# A nanobody against a Caballeronia DUF6471 protein

The target is a DUF6471 domain-containing protein from Caballeronia, possibly just one domain of it: MTDAERAWADLASRVARVALTRKDISYAALVEALATIGIAESERAIVSRVSRGTLRLSMLLQILSVGGNRLPRLWLQAFTAVDDWPSAAQAVIRAELSQRSDAVGPPIVTTKELAHRLQSFGAPVTLPTLSAHVASGTMPLALFLQCITALNSRSLDDFIDFEDLLAVAQSKK

The starting nanobody (VHH) is: QVQLVESGGGLVQAEGSLRLSCLVSGDIFNTLIWGWYRQAPGKQREFVARIVFGDYIDYADSVRGRFTISKDNSKKTLYLQMGSLQPEDTAVYYCRLGLNPAYWGQGTQVTVSS

Structure prediction before any mutation:
């Protein structure tokens, strides 16, 4: 892994660990709680994904659900008619791309424009890869953090300081 | 072990009302989505109402204005108040916890006679 990819994965790990710590959830309790929402994962797999920061955005949403965490209203309003966790993740991503279209402000950010912004961050992603993740709801949390940084989104302020996201984006290493 | 136990179904005349209850057995009430679904004979199970993260409420267009979803956290119970019932509301009603994959109750029959 590149140093940039590792830095974003470390931030993703921190977000997931903060979400767990704020609700005093152990990994053993998380395994049991995920089973209650139909997600069968071994403790070993969950610990590995969280510690390495390789979890998907959909898994963060599962963690937040189990913990009863407050979500941004932008995300909650986007959850109309979602039926599964990839669809919930897709709704979140699309809500972040369109956040200014719901209020006075600039137009919707296209995936092409988002890919352009991300390419300046040192952890490159291609437009086809980004588009596939947006379409399927399979986006890694580390990539999602890059996206909300590029969108100036404060949706995760309860879990990570935006300044820390910006510092990694600006490091260009 | 988690069990979802529905009650309150039955036979009712058109324009009548029923209140369905779904009691959750176990210590899991903090979930993303609570919901009611229904399945009429020969049809696919369809969405009726849901509560997202305890605050955001969504209804199918066919029941909006007639049905009300609510929950009581202290009783670990989800409710569906059904008013202005019509024969096309006849179905087995299911309580659902979570997204797919999800926990489902056994269902309770609602029959609306004309």
């Amino acid at each position: 892994m590149t140093d940039a990819e590792r830095a974003w994965a470390d931030l993703a790990s921190r977000v997931a660990r903060v979400a767990l710590t704020r609700k005093d959830i152990s990994y053993a309790a998380l395994v049991e709680a995920l089973a209650t929402i139909g997600i069968a994962e071994s403790e070993r797999a969950i610990v590995s994904r969280v510690s390495r920061g390789t979890l998907r955005l959909s898994m963060l949403l599962q963690i937040l659900s189990v913990g009863g965490n407050r979500l941004p209203r932008l995300w909650l309003q986007a959850f109309t008619a979602v039926d599964d966790w990839p669809s919930a993740a897709q709704a979140v991503i699309r809500a972040e791309l369109s956040q200014r279209s719901d209020a006075v402000g600039p137009p919707i950010v296209t995936t092409k424009e988002l890919a352009h912004r991300l390419q300046s961050f040192g952890a490159p992603v291609t437009l086809p890869t980004l588009s596939a993740h947006v379409a399927s709801g399979t986006m890694p949390l580390a990539l999602f953090l890059q996206c909300i940084t590029a969108l100036n989104s404060r949706s995760l302020d309860d879990f990570i300081d935006f300044e820390d996201l910006l510092a990694v984006a600006q490091s260009k290493k | 072990q988690v069990q979802l136990v529905e009650s309150g179904g039955g036979l009712v005349q058109a324009e009548g009302s029923l209140r369905l209850s779904c009691l959750v057995s176990g210590d899991i009430f903090n979930t993303l989505i609570w919901g009611w679904y229904r399945q009429a004979p020969g049809k696919q199970r369809e969405f009726v109402a849901r509560i997202v993260f305890g605050d955001y409420i969504d209804y199918a267009d066919s029941v909006r204005g007639r049905f009300t979803i609510s929950k009581d956290n202290s009783k670990k119970t989800l409710y569906l108040q059904m008013g202005s019932l019509q024969p096309e509301d006849t179905a087995v009603y299911y309580c659902r916890l979570g997204l797919n994959p999800a926990y489902w109750g056994q269902g309770t029959q609602v029959t609306v006679s004309s």

Residues are numbered sequentially along each chain, not by an antibody scheme. All structures and outcomes here are computed, and none has been tested at the bench.

The site spans three stretches of the target. Helical Thr36 and Ile37, with the loop after them, meet the binder's Val2, Ile28, Pro101 and Tyr103. The stretch around target Ser65 and Leu71 receives binder Leu32 and Phe53. The third runs from target Leu76 to Trp85: binder Val52 and Tyr56 lie against its helical part, while Arg50, Arg96, Leu99 and Asn100 gather at the loop carrying the target's acidic Asp83.

Each round applies a pair of replacements to the running best and is compared with it.

## CDR1 and its neighbours across the target helices

Round 1 combines T31I in CDR1 with Y103K in CDR3. Predicted binding is stronger, and this becomes the running best. Like threonine, Ile31 only grazes target Ile37 and Ser65, though it also reaches Thr36. Lys103 gives up the tyrosine's packing on target Thr36 and Ile37 and its hydrogen bond to the Ala35 backbone. New contacts appear elsewhere: binder Phe29 on target Ala33, Ile33 on target Trp85, and a salt bridge from Arg50 to target Asp83. The gain may come from the whole interface seating better, and cannot be assigned to either replacement.

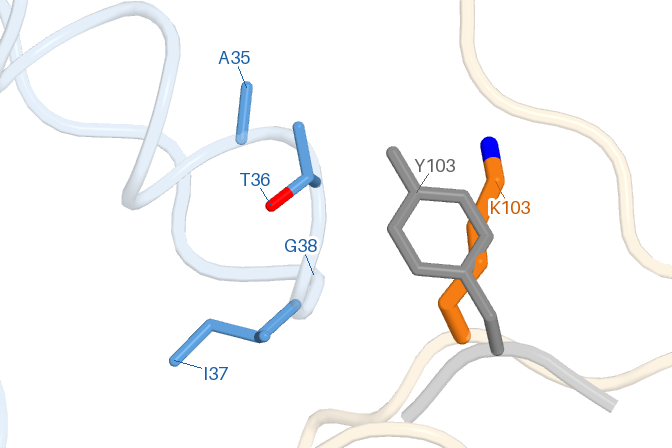
Y103K beside target Ala35, Thr36, Ile37 and Gly38, with the old side chain in gray, the new one in orange and target residues in blue. Here and below, any dashes link polar atoms that lie close in one sampled model; the text goes by what most predictions agree on, which may be fewer bonds.

Round 2 tries F29Y and I31Y, both in CDR1, and predicted binding is far weaker. Phe29 had rested on target Ala33, with Ile31 lightly touching Thr36, Ile37 and Ser65. The variant has no reliable pose to inspect. A hydroxyl may be unwelcome against the alanine, or a ring too bulky at position 31.

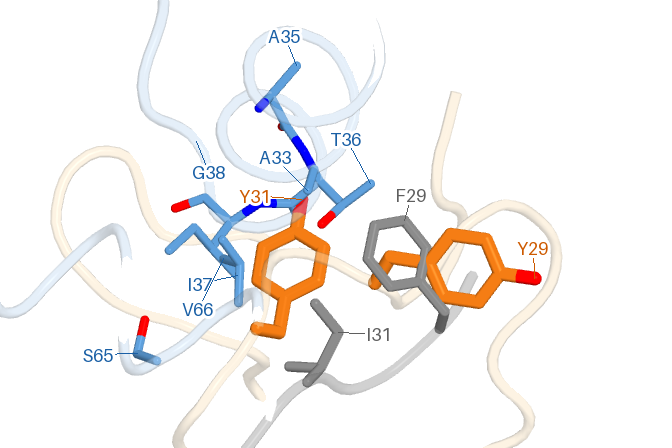
F29Y and I31Y laid onto the earlier design's pose, near target Ala33, Thr36, Ile37, Ser65 and Val66.

Round 3, with I33M in CDR1 and F53V in CDR2, weakens predicted binding. In the running best, Ile33 lies against target Phe79 and Trp85, and Phe53 covers target Leu64, Ser65, Leu71, Leu76 and Phe79. The variant cannot be placed with confidence. Valine is probably too small for that broad, mostly hydrophobic patch, although the more flexible methionine may also contribute.

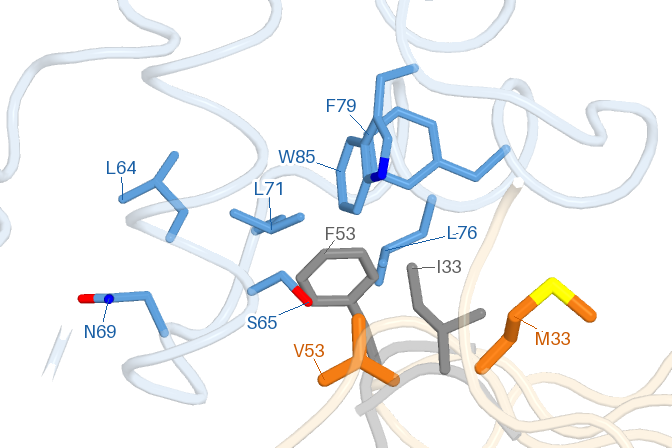
F53V and I33M with target Leu64, Ser65, Leu71, Leu76, Phe79 and Trp85.

Round 4 pairs I31S with K103Y, and modelled binding is again weaker. Both outgoing residues had only light contacts around target Thr36 and Ile37, and the new pose is uncertain. Since tyrosine packed well in the starting design, the loss of hydrophobic bulk at position 31 is the likelier cause.

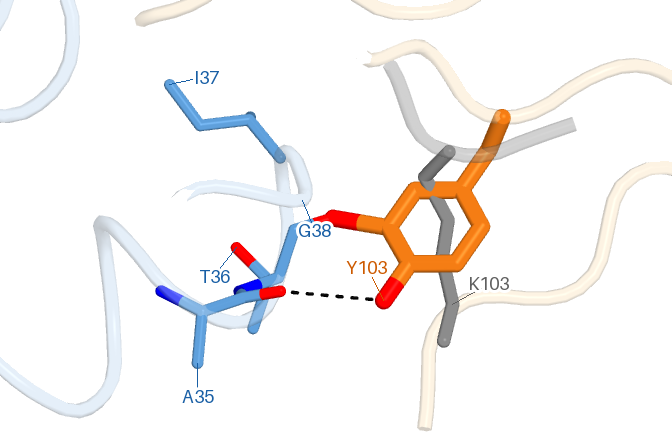
K103Y next to target Ala35, Thr36, Ile37 and Gly38.

Round 5 makes L32I and I33D in CDR1. The prediction is for much weaker binding, with no dependable pose. Leu32 had packed on target Gly68, and Ile33 on target Phe79 and Trp85. Burying a carboxylate against those aromatic rings would be costly, though the changed branching at position 32 may matter too. The round 1 design remains the running best.

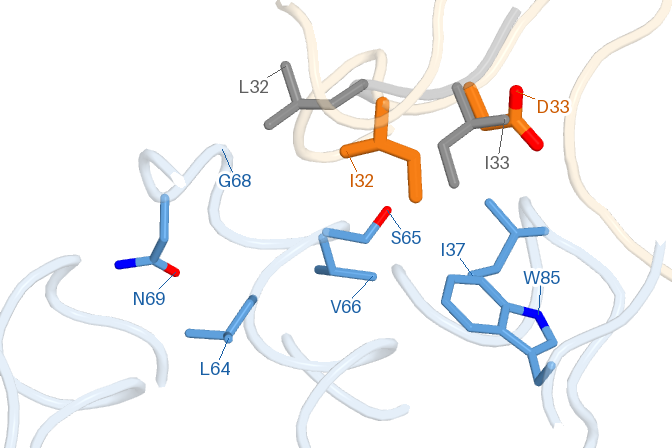
L32I and I33D among target Leu64, Ser65, Gly68, Asn69 and Trp85.

## CDR2 along Leu76 and Thr80

Round 6 introduces Y56I in CDR2 and L97I in CDR3; predicted binding comes out weaker. Tyr56 had spanned target Leu76, Gln77 and Thr80, whereas isoleucine keeps only Leu76, which binder Phe53 now leaves. Position 97 brushes target Thr36 and Ile37 as before. Thinner coverage of the Leu76 helix may explain the decline.

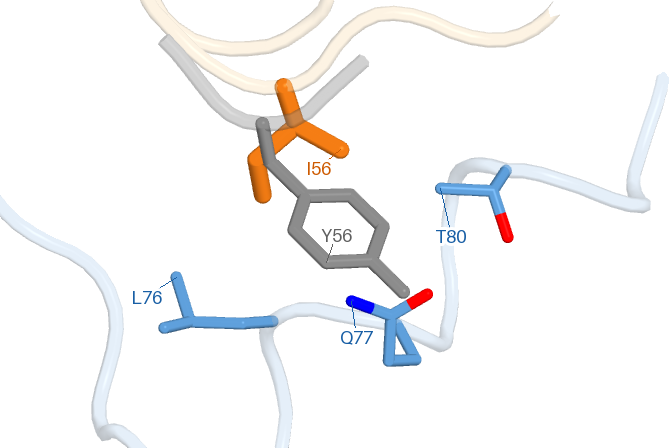
Y56I against target Leu76, Gln77 and Thr80.

Round 7 changes CDR2 with Y56H and D58G. Computed binding is stronger, and both replacements are carried forward. His56 packs only on target Thr80, and Gly58 loses the aspartate's faint touch on that residue. The contacts do not explain the gain, and they show that less packing at position 56 need not hurt. Removing a negative charge near an acidic target loop is one possible reason.

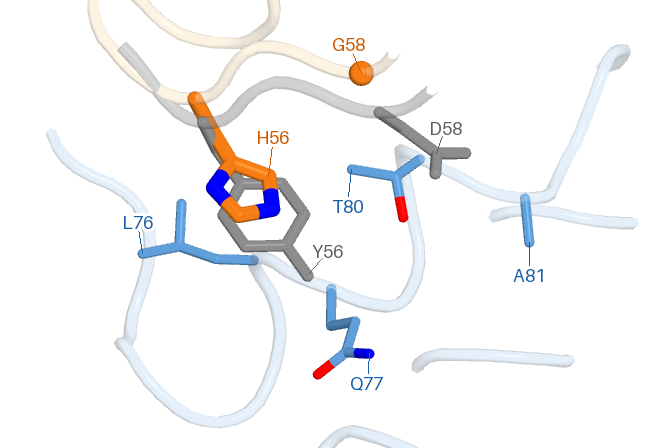
Y56H and D58G near target Leu76, Gln77, Thr80 and Ala81.

## CDR3 and its neighbours at the target loops

Round 8, N30D in CDR1 with A102G in CDR3, strengthens predicted binding and gives a new running best. Asp30 skims target Ser65 through Gly68 just as asparagine did. Where Ala102 only grazed the target, Gly102 makes a backbone-to-backbone hydrogen bond with Ile37, and binder Pro101 gains packing on target Ile39. Glycine's flexibility may let CDR3 settle closer, but its effect is not separated from that of Asp30.

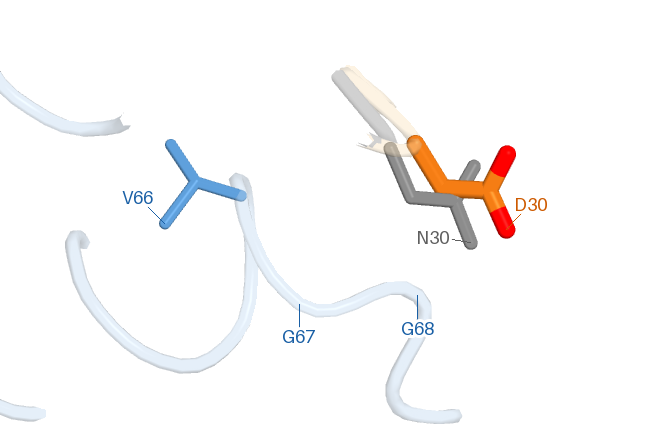
N30D beside target Val66, Gly67 and Gly68.

Round 9 tests V52T in CDR2 and L97F in CDR3. Predicted binding is essentially unchanged, so neither is kept. Threonine, close to valine in shape, preserves the packing on target Phe79 and Thr80. Phe97 presses on target Thr36, which leucine only brushed, while binder Leu32 loses its packing on target Ser65. These small changes may offset one another.

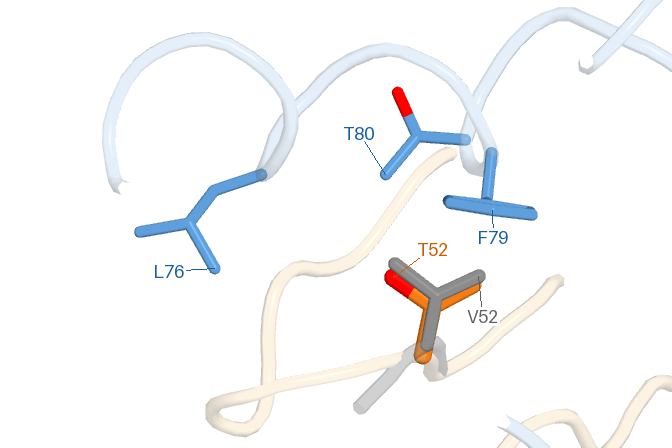
V52T with target Leu76, Phe79 and Thr80.

Round 10 brings H56V together with K103Y. Binding is predicted to be stronger, and the variant takes over as the running best. His56, by now resting on target Leu76, gives way to a valine that contacts both Leu76 and Thr80. Tyr103 packs on target Thr36 and Ile37, which lysine merely grazed. Binder Phe29 also gains target Glu32, while Pro101 loses target Gly38. Both new side chains plausibly improve nonpolar packing, and the result adds to the suspicion that Ser31 was the problem in round 4.

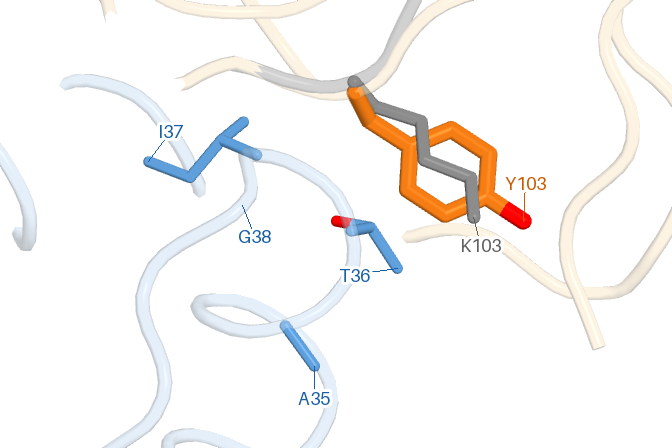
K103Y alongside target Ala35, Thr36, Ile37 and Gly38.

Round 11 alters CDR3 with N100K and P101Q, giving weaker predicted binding. Lys100 retains the backbone hydrogen bond to target Asp83 and shifts its packing from Asp84 to Asp83, but forms no salt bridge. Gln101 only brushes its surroundings, where proline had packed on target Ile39. Further off, binder Tyr37 loses a hydrogen bond to target Asp83, and Asp30 and Val56 lose packing on target Gly68 and Thr80 respectively. Proline's rigidity may help hold the whole arrangement.

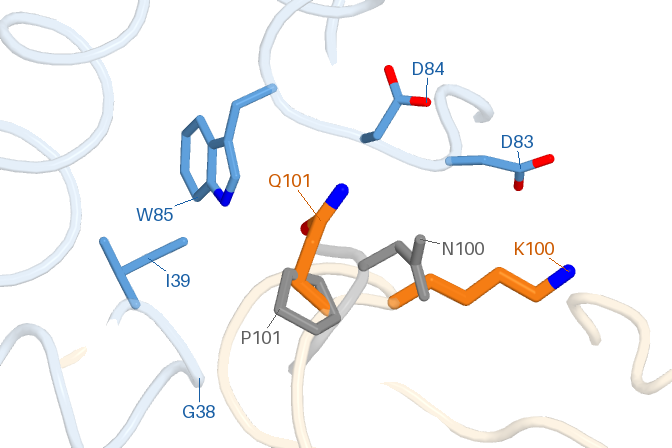
N100K and P101Q near target Gly38, Ile39, Asp83, Asp84 and Trp85.

Round 12 combines I31N with G102P, and modelled binding is far weaker. In the running best, Ile31 now packs on target Ile37 and Val66, while Gly102 sits lightly against target Ile37 and Gly38. No trustworthy pose emerges for the variant. Asparagine is a polar substitute at a hydrophobic contact, and proline restricts the backbone and removes its amide hydrogen, so either could be responsible.

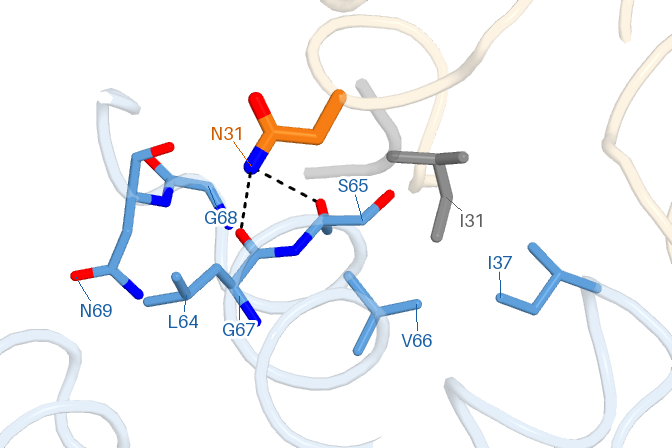
I31N amid target Ile37, Ser65, Val66, Gly67 and Gly68.

## The Ser65 to Asn69 stretch and the interface rim

Round 13 makes L32D in CDR1 and N100W in CDR3, which leaves predicted binding weaker. Asp32 keeps leucine's backbone hydrogen bond and packing with target Ser65, but trades packing on Gly68 and Asn69 for a hydrogen bond to the Gly68 backbone. Trp100 simply reproduces asparagine's contacts with target Asp83 and Asp84. Binder Phe53, Arg96 and Pro101 gain contacts, while Phe29, Asp30 and Tyr103 lose some. The new polar contact may not repay the cost of placing a charge where leucine sat.

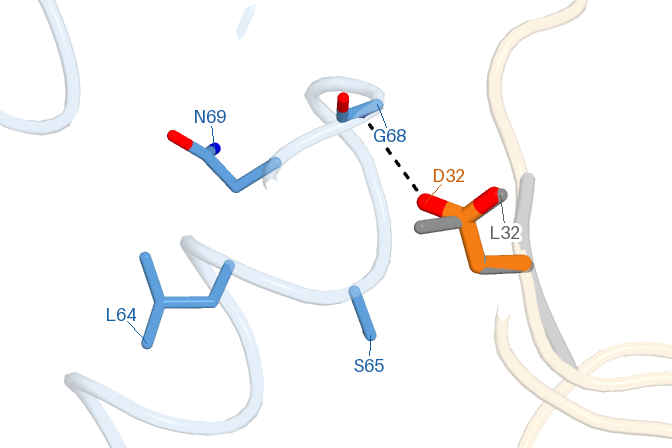
L32D with target Leu64, Ser65, Gly68 and Asn69.

Round 14 adds arginines through V56R and G102R. Expected binding is much weaker, and the pose is unresolved. Val56 had packed on target Leu76 and Thr80, and Gly102 had lain beside target Ile37 and Gly38. Neither spot offers an acidic partner among those contacts, and a long charged side chain may crowd either one.

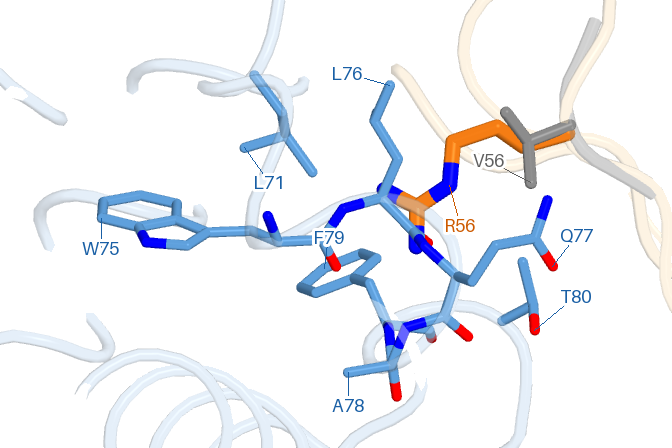
V56R laid onto the earlier design's pose, near target Leu71, Leu76, Gln77, Phe79 and Thr80.

Round 15 tries D30N and I33L in CDR1, and predicted binding weakens. Asn30 hydrogen-bonds to the target's Val66 backbone, in place of Asp30's backbone bond and packing with Gly68. Leu33 keeps target Phe79 and Trp85 but loses Ser65. Binder Phe29 slides from target Ala29 and Glu32 to Ile25, Ile28 picks up target Thr36, and Ile31 loses its packing on target Ile37. Even these conservative replacements appear to shift how CDR1 sits.

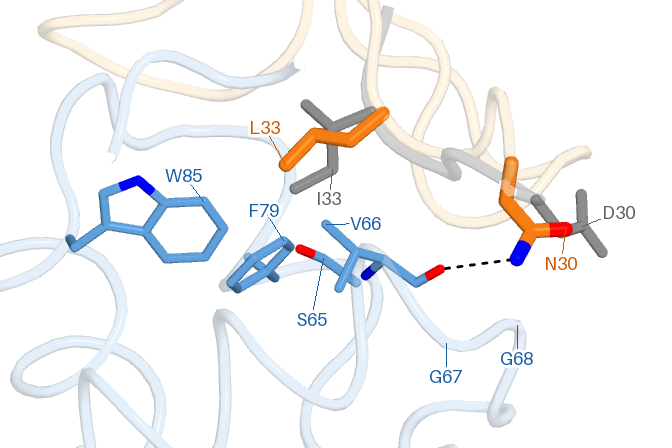
D30N and I33L among target Ser65, Val66, Gly68, Phe79 and Trp85.

## What the target favors

The best design overall comes from round 10: QVQLVESGGGLVQAEGSLRLSCLVSGDIFDILIWGWYRQAPGKQREFVARIVFGDVIGYADSVRGRFTISKDNSKKTLYLQMGSLQPEDTAVYYCRLGLNPGYWGQGTQVTVSS

It differs from the start by N30D, T31I, Y56V, D58G and A102G, with position 103 back at tyrosine. Its modelled interface is confident, and its predicted binding is far stronger than the starting design's.

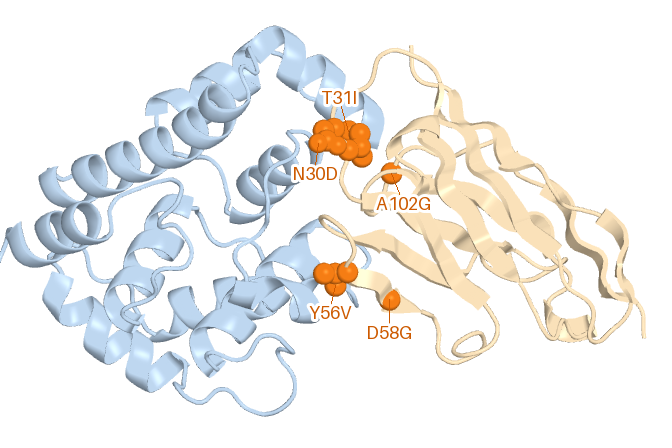
The whole final complex, with the target in pale blue, the binder in pale orange and side chains that differ from the start as orange spheres.

Because replacements came in pairs, preferences at single positions are inferences. The predictions favor a hydrophobic centre: binder Ile31 against target Ile37 and Val66, Leu32 along target Ser65, Gly68 and Asn69, Ile33 against target Phe79 and Trp85, and a large ring, Phe53, over target Leu64, Leu71 and Phe79. Binder Phe29 covers target Ala29, Glu32 and Ala33, with Asp30 at target Gly68.

The polar anchor is target Asp83, held by salt bridges from binder Arg50 and Arg96 and by hydrogen bonds from Tyr37 and the Asn100 backbone, with Leu99 packed alongside. None of the arginine or Tyr37 contacts is tested by direct replacement. At the rim, the predictions favor Val56 over target Leu76 and Thr80, glycine at 58, and a Pro101, Gly102, Tyr103 run along target Thr36 to Ile39. Positions 52 and 97 appear to have some latitude.

The predictions argue against polar or bulky replacements for Ile31, acidic residues at 32 or 33, shrinking Phe53, removing Pro101, proline or arginine at 102, and arginine at 56.